Student: The target is an anti-sigma factor antagonist from Sphingomonadaceae: MDWTVEQRGSALVGRPVGRVDEGTWEAFGARLTEAVGTAAADGRKLIVDFSALDYMSSRGLRAITLARRAADDQGVTIVLAAPNDIMREILAISRYDKIFTVADNVEAAL

The starting antibody Fv, numbered sequentially along each chain, is: VH: QITLKESGPTLVKPTQTLTLTCTVSGFSLSDYAVHWIRQPPGKALEWLGVILRKGDVLYNAAFMSRLTITKDNSKNQVVLTMNNMDPVDTATYYCARLDLRILTIDYWGQGTLVTVSS VL: DIQMTQSPSSLSASVGDRVTITCKASQDIGTVLAWYQQKPGKAPKLLIYDASNRFTGVPDRFSGSGYGTDFTFTISSLQPEDIATYFCQQHLVGPVTFGQGTKLEIK

Co-folded model of the target and the binder:
């Protein structure tokens, strides 16, 4: 799993690439927590761009939940963007629609 | 009429692999996700995992090192495989359908009791 | 994991009584909670989803309410056919978890 970060106006955009599974979920969580801290320091929201993400395990979903708690503590809004069809189903059945804004693409999340 | 039915062995020995089949009728596995859930005697229900419409699986982390869930849409079957069975795995095993319009489990199988003992 | 604490564990009531069962979640789950009825040797049946919505075909004597961590399931006028175990279920984030069940009997 690769991870890239980009500043875009009022937002910080983090983009995981590949899969978040048993071998990568801890690294993913660390990257999210770091990005929350950066967004907080800059007064930006955090967009997590799923456009290059193929899959996420239940531990990956837990990592996002922990990052949301960190974001709430630091006043950072997290938006999830550009999930593929598999990720849309995963987010729906885990009811992440109840706790995150899910945007069709990064542009819509800005 | 929507039905789910669990089938497989009712007795396994410790260390053996359990294979259970959920056969569904009245709906397509291409349209619905299916959960596996178990209930040890006298204890609360435990969620094992869910297989999605396209075949990807979300596992309960507590069980995922021993679990595989697969399906064959053309056979209307969802298969649970659980390795290295132990007497604490004695339970009634259920499969259950997720209704995507309400995002809630709406129909369950009757369950099958699996006993793990020597 | 989100713990679901259900009370009471068993309940005895008369036909026509109002019956109340509660579930508490260990953390905020919004309205992501369902109630099920299970009779001995039978498959569980969905009664209530999203805390308060009756599933299709469920009699209106069954209702649910609640938000956040505290949820209530009510049978407004108990009928003989309502003998069963009732349990709650949440599925907001992480593993799906269930209450331990309430066994309901008729006096």
């Amino acid at each position: 799993m690769d991870w890239t970060v980009e500043q875009r106006g009022s937002a910080l955009v983090g983009r995981p690439v590949g899969r978040v599974d048993e071998g990568t979920w801890e690294a993913f969580g660390a990257r999210l927590t770091e990005a929350v801290g950066t967004a907080a320091a800059d007064g930006r929201k955090l967009i997590v761009d799923f456009s290059a993400l193929d899959y996420m395990s239940s531990r990956g979903l837990r990592a996002i939940t922990l990052a949301r708690r960190a974001a709430d503590d630091q006043g950072v809004t997290i938006v999830l963007a550009a999930p593929n069809d598999i990720m849309r189903e995963i987010l729906a059945i885990s009811r992440y629609d109840k706790i995150f804004t899910v945007a069709d693409n990064v542009e819509a999340a800005l | 009429q929507i039905t789910l039915k669990e089938s497989g062995p009712t007795l396994v020995k410790p260390t053996q692999t359990l294979t259970l089949t959920c056969t569904v009728s009245g709906f397509s596995l291409s349209d619905y996700a299916v959960h596996w859930i178990r209930q040890p005697p006298g204890k609360a229900l435990e969620w094992l995992g869910v297989i999605l419409r396209k075949g990807d699986v979300l596992y309960n982390a507590a069980f995922m090192s021993r679990l595989t869930i697969t399906k064959d849409n053309s056979k209307n079957q969802v298969v649970l495989t659980m390795n290295n069975m132990d007497p604490v795995d004695t339970a009634t095993y259920y499969c259950a359908r997720l209704d995507l319009r309400i995002l809630t489990i709406d129909y369950w199988g009757q369950g099958t009791l699996v006993t793990v003992s020597s | 994991d989100i713990q679901m604490t259900q009370s009471p564990s068993s309940l005895s009531a008369s036909v026509g009584d109002r019956v109340t069962i509660t579930c508490k979640a260990s953390q905020d789950i919004g309205t992501v909670l369902a109630w099920y009825q299970q009779k001995p040797g039978k498959a569980p049946k969905l009664l209530i989803y999203d805390a308060s919505n009756r599933f299709t075909g469920v009699p209106d004597r069954f209702s649910g309410s609640g938000y956040g961590t505290d949820f209530t399931f009510t049978i407004s006028s108990l009928q003989p056919e309502d003998i069963a175990t009732y349990f709650c279920q949440q599925h907001l984030v992480g593993p799906v978890t269930f209450g331990q069940g309430t066994k309901l009997e008729i006096k």

Tutor: All the structures and binding effects we discuss are computed, and none is measured.

Student: I'm worried heavy L58S might wreck binding. Should I be?

Tutor: Yes, binding is predicted to worsen. In CDR-H2, the leucine rests against target S57 and I90. The serine mutant has no reliable modelled pose, so lost hydrophobic packing is only a plausible explanation. The parent sequence, our best design so far, keeps leucine.

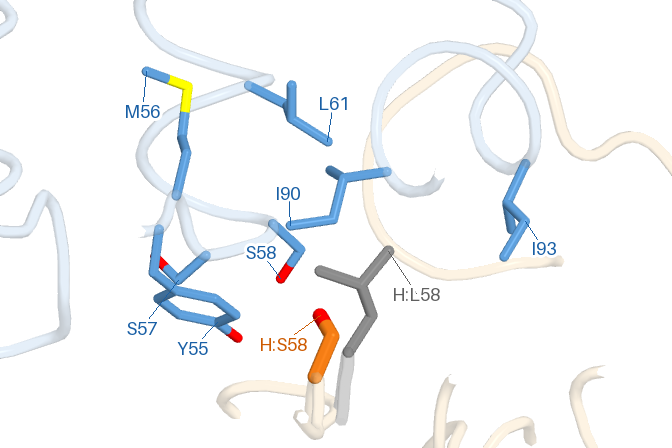
Heavy L58S near target S57 and I90, with the old side chain gray, the new one orange and target residues blue. These views use one predicted model apiece and draw its polar contacts as dashes; the description keeps to bonds found in a majority of the models.

Student: Would heavy L98F likely compromise the binder's hold on the target?

Tutor: Unlikely; the hold is predicted to tighten greatly. Both side chains touch target I93 from CDR-H3, but the broader aromatic ring may cover that hydrophobic residue more fully. This mutant becomes the parent sequence.

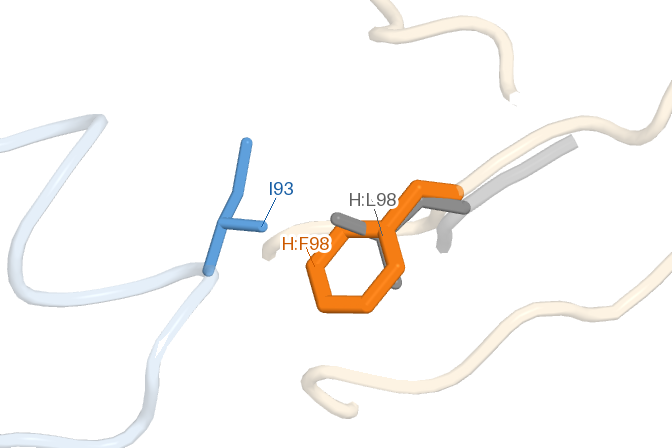
Heavy L98F beside target I93.

Student: Any binding penalty from heavy L52F?

Tutor: Yes, a large predicted penalty. This CDR-H2 leucine lies against target E89 and I90. Phenylalanine may be too bulky here, though the mutant cannot be placed reliably enough to tell. Leucine stays.

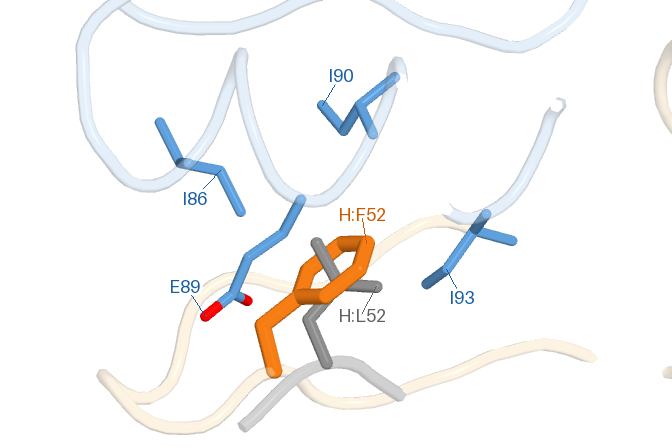
Heavy L52F among target I86, E89, I90 and I93.

Student: Could you give me your verdict on light G30N: a help, a hindrance, or neither?

Tutor: A help, by prediction. The CDR-L1 glycine has no consistent target contact, whereas asparagine reaches target K98, probably extending the interface. The replacement joins the parent sequence.

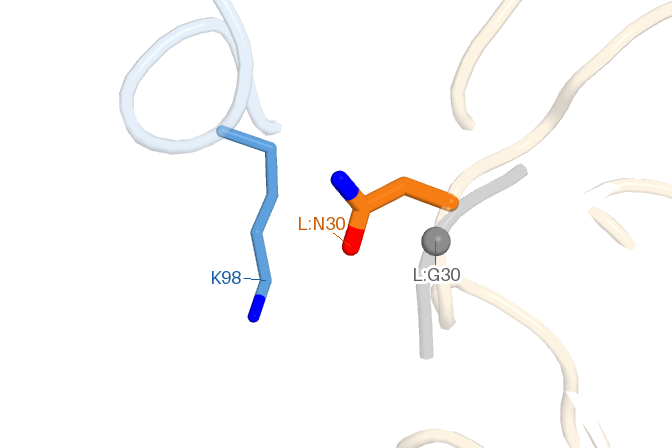
Light G30N beside target K98.

Student: Should I worry that heavy R53E + light D50W might wreck binding?

Tutor: Yes, binding is predicted to worsen sharply, so neither is kept. In the parent sequence, heavy R53 forms a salt bridge with target E89, and light D50 forms one with target R95. Glutamate would presumably repel E89, and tryptophan has no charge to offer R95. The mutant's pose is uncertain, however, and the blame cannot be divided.

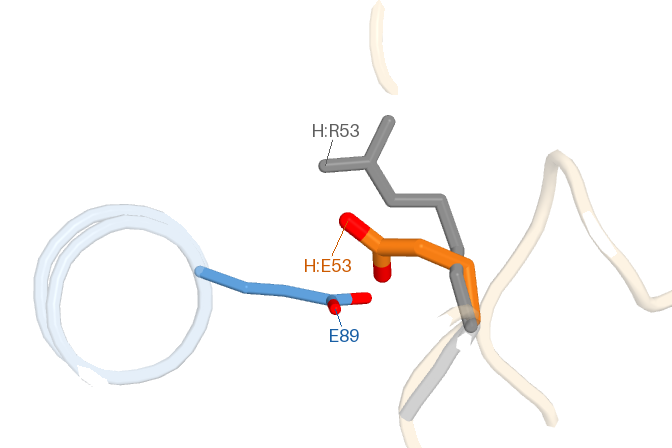
Heavy R53E near target E89, with the mutant laid onto the earlier design's pose.

Student: Would light H91Q likely loosen the hold?

Tutor: Unlikely; the predicted hold stays about the same. Either side chain sits against target R95 from CDR-L3. A hydrogen bond between light Q27 and target R69 disappears without evident cost. The parent sequence is unchanged.

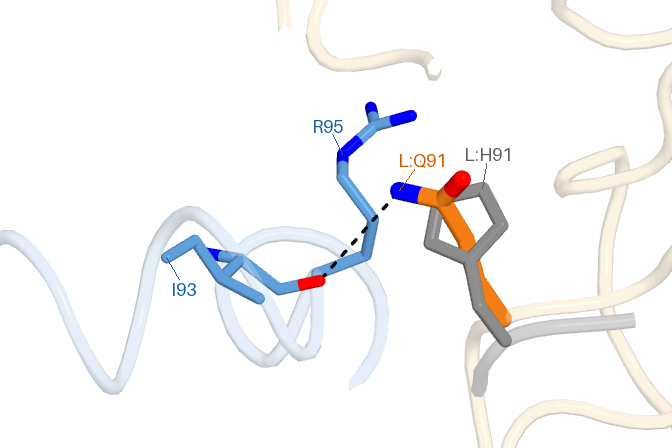
Light H91Q with target I93 and R95.

Student: Any binding penalty from heavy L58D?

Tutor: Yes, a severe one in the predictions. Leucine touches target Y55, S57 and I90, while aspartate instead hydrogen-bonds to target S58. Nearby, heavy V50, Y59 and A61 lose their contacts with target I93, S58 and R59, respectively. New salt bridges appear elsewhere, including heavy D56 to target R19, but polar gains apparently cannot replace the hydrophobic packing. We keep leucine.

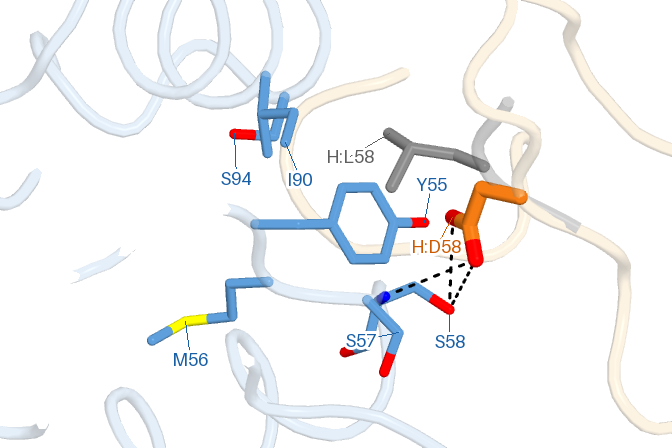
Heavy L58D among target Y55, S57, S58 and I90.

Student: What is your verdict on heavy L103N: help, hindrance, or neither?

Tutor: A predicted hindrance. The CDR-H3 leucine spans target A92 and R95, but asparagine touches only R95. Losing the nonpolar contact with A92 seems to outweigh a new salt bridge from light D50 to target K98, so the replacement is dropped.

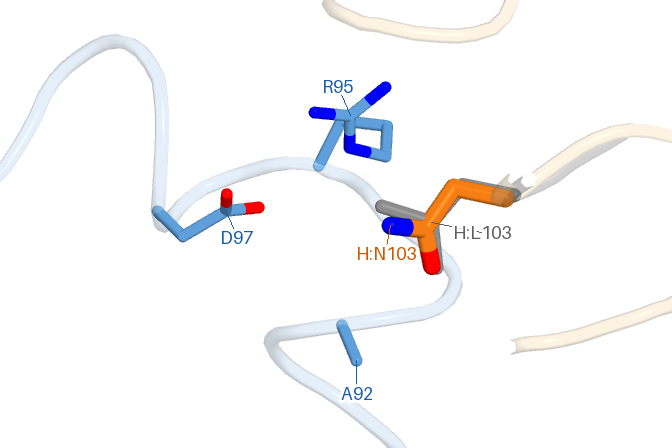
Heavy L103N near target A92, R95 and D97.

Student: I'm worried heavy Y59S might spoil binding. Should I be?

Tutor: Yes, binding is expected to weaken, and tyrosine stays. This CDR-H2 position makes a backbone hydrogen bond to target S58 with either side chain, so the contacts do not explain the decline.

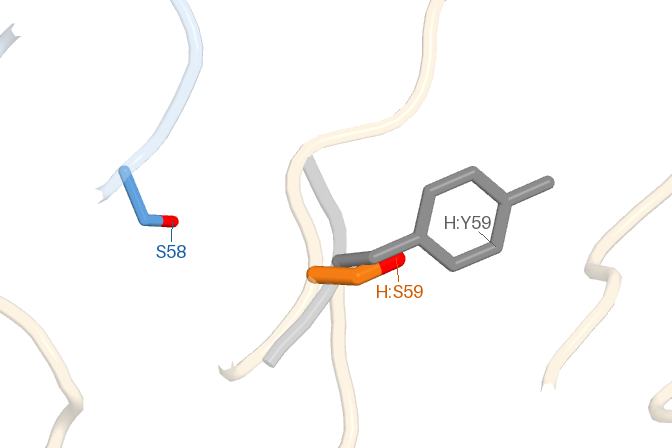
Heavy Y59S beside target S58.

Student: Would heavy R53H likely compromise the hold on the target?

Tutor: Yes, the predictions suggest so. Histidine preserves the packing and backbone hydrogen bond from CDR-H2 to target E89, but an ordinary hydrogen bond takes the place of the salt bridge. Histidine is mostly uncharged at neutral pH, which suggests that arginine's positive charge matters. Arginine is retained.

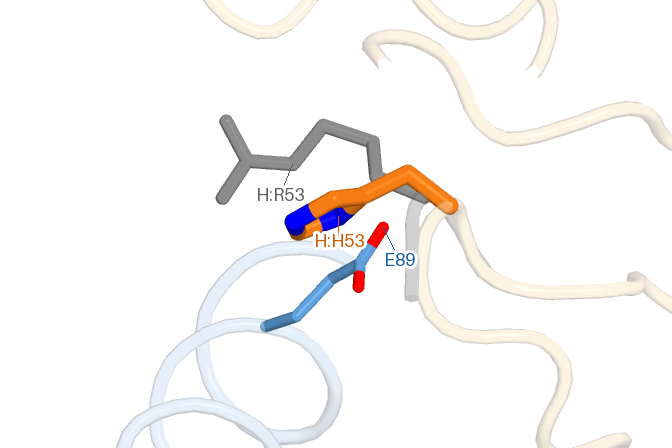
Heavy R53H beside target E89.

Student: Any binding penalty from heavy D56P + light V93G?

Tutor: None; it's a predicted bonus, and both enter the parent sequence. In CDR-H2, proline keeps aspartate's contact with target I86 and adds target Y55, neighbours that suit a nonpolar ring. In CDR-L3, valine has no stable contact in the parent sequence, while glycine makes a backbone-to-backbone hydrogen bond with target S94, perhaps thanks to its flexibility. Light D50 also gains a salt bridge to target K98, and light Q27 loses its bond to target R69. Neither replacement can be credited alone.

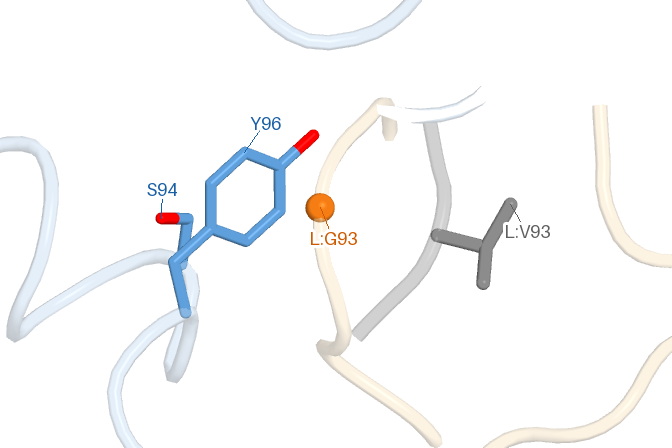
Light V93G with target S94 and Y96.

Student: Is light T31D a help, a hindrance, or neither?

Tutor: Neither, really, as modelled. This CDR-L1 position trades a hydrogen bond to target K98 for a salt bridge, and light Q27 regains target R69. But light D50 loses its own bridge to K98, so the lysine may simply be switching partners. Threonine stays.

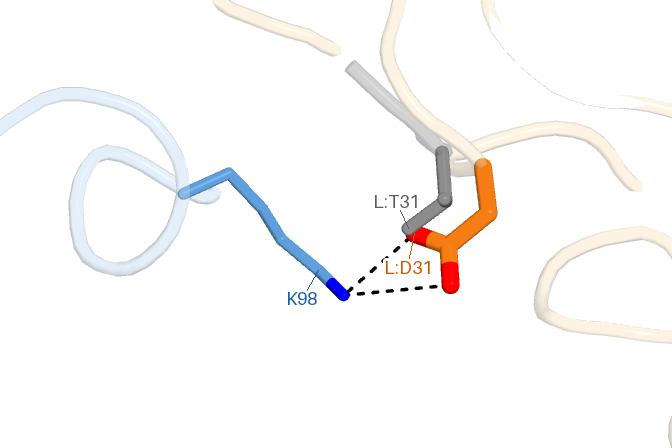
Light T31D beside target K98.

Student: Should I be worried about heavy L58G wrecking binding?

Tutor: Yes, predicted binding falls steeply. Leucine's packing against target Y55, S57 and I90 dwindles to a glancing touch on Y55, and heavy V50 and A61 lose target I93 and R59. Serine, aspartate and glycine all fare worse here, suggesting that the site needs hydrophobic bulk. Leucine remains.

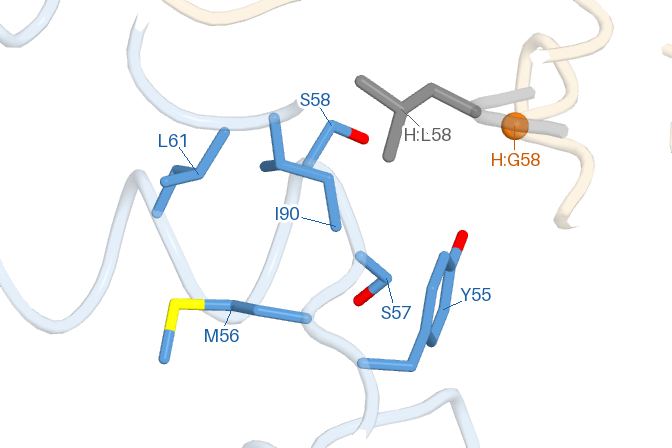
Heavy L58G among target Y55, S57 and I90.

Student: Would heavy L52I likely weaken the binder's hold?

Tutor: Unlikely; the computed hold is about the same. Leucine now touches target E89, I90 and I93, and isoleucine keeps E89 and I93. Taken with the phenylalanine mutant, this suggests that an aliphatic side chain of similar size fits where a large ring does not. The parent sequence stands.

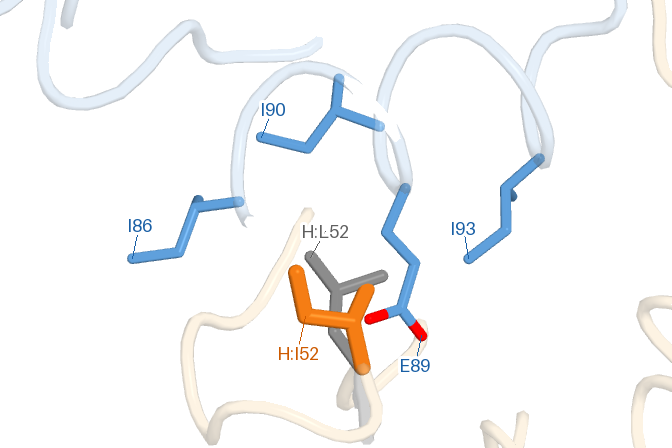
Heavy L52I among target E89, I90 and I93.

Student: Any binding penalty from light D50M?

Tutor: Yes, a penalty is predicted. From CDR-L2, aspartate forms salt bridges with both target R95 and K98. Methionine merely leans on R95, and light T31 loses its hydrogen bond to K98. Nonpolar contact seems a poor substitute for charge pairing, so we keep aspartate.

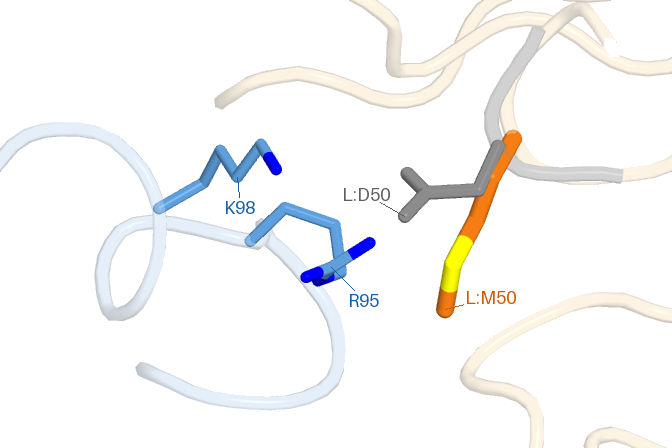
Light D50M with target R95 and K98.

Student: And your verdict on light D50Y: help, hindrance, or neither?

Tutor: A hindrance, the predictions say. Tyrosine gives up both salt bridges and only grazes target R95. Light T31 and V32 also lose target K98, although light Q27 recovers its bond to target R69. This basic patch again appears to prefer an acid, and aspartate stays.

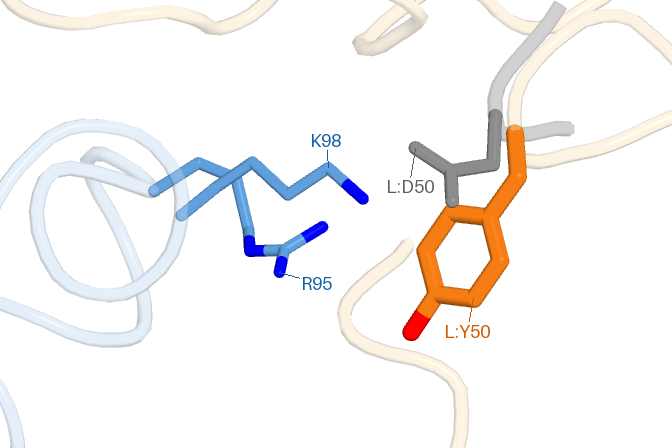
Light D50Y with target R95 and K98.

Student: I'm worried light N30Y might ruin binding. Should I be?

Tutor: No, it seems to leave predicted binding alone. Tyrosine still lies against target K98 but lacks asparagine's hydrogen bond to that residue's backbone. Light Q27 regains its bond to target R69, which may compensate. The parent sequence keeps asparagine.

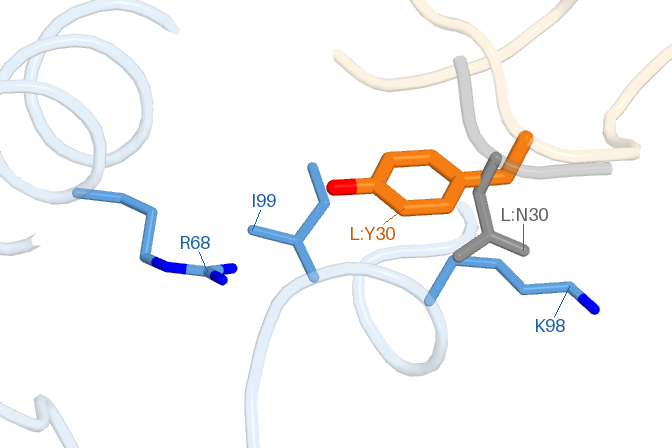
Light N30Y near target R68, K98 and I99.

Student: Would light H91L + light L92N likely compromise the hold?

Tutor: Yes, a weaker hold is predicted, and neither is carried forward. In CDR-L3, position 91 still touches target R95, but position 92 loses R95 and keeps only target I99. Light D50 also loses its salt bridge to target K98. Reduced packing around R95 may contribute, though neither replacement is tested alone.

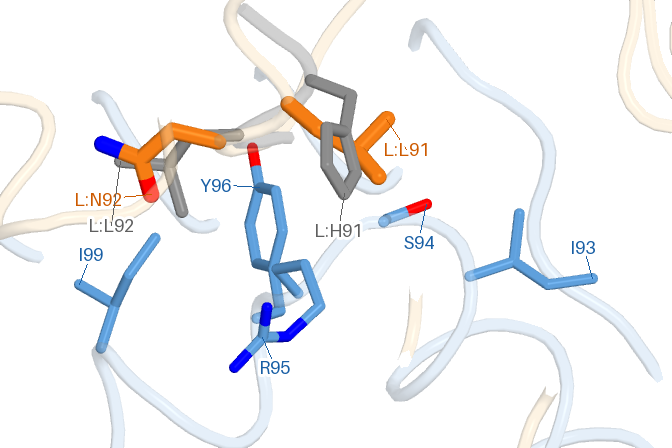
Light H91L + light L92N near target R95, Y96 and I99.

Student: Which design comes out best overall?

Tutor: The one carrying heavy D56P + heavy L98F + light G30N + light V93G. It is predicted to bind far better than the starting Fv, and its interface is modelled with confidence. Its sequence is: VH: QITLKESGPTLVKPTQTLTLTCTVSGFSLSDYAVHWIRQPPGKALEWLGVILRKGPVLYNAAFMSRLTITKDNSKNQVVLTMNNMDPVDTATYYCARFDLRILTIDYWGQGTLVTVSS VL: DIQMTQSPSSLSASVGDRVTITCKASQDINTVLAWYQQKPGKAPKLLIYDASNRFTGVPDRFSGSGYGTDFTFTISSLQPEDIATYFCQQHLGGPVTFGQGTKLEIK

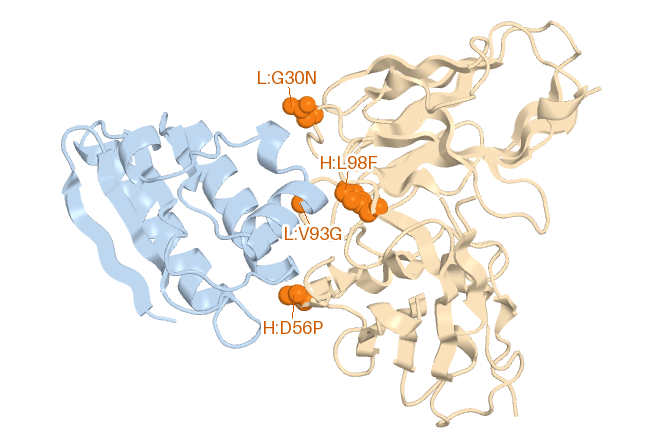
The whole final complex, with the target pale blue, the binder pale orange and side chains that differ from the start as orange spheres.

Student: So what does this target want from a binder?

Tutor: The predictions favor hydrophobic cover over the target's helical residues I90, A92 and I93. On the heavy chain, that means leucine at 58 and 103, phenylalanine at 98, and leucine or isoleucine at 52. They also favor complementary charges: heavy R53 opposite target E89, and light D50 opposite target R95 and K98.

At light 30, they favor a side chain that reaches target K98, with asparagine and tyrosine doing about equally well. Heavy P56 and light G93 are favored as a pair, and heavy Y59 is preferred to serine for reasons the contacts leave open. Light 31 tolerates aspartate, and light 91 tolerates glutamine.

The predictions argue against small or polar residues at heavy 58, phenylalanine at heavy 52, asparagine at heavy 103, light H91L + light L92N together, and giving up the charge at heavy 53 or light 50.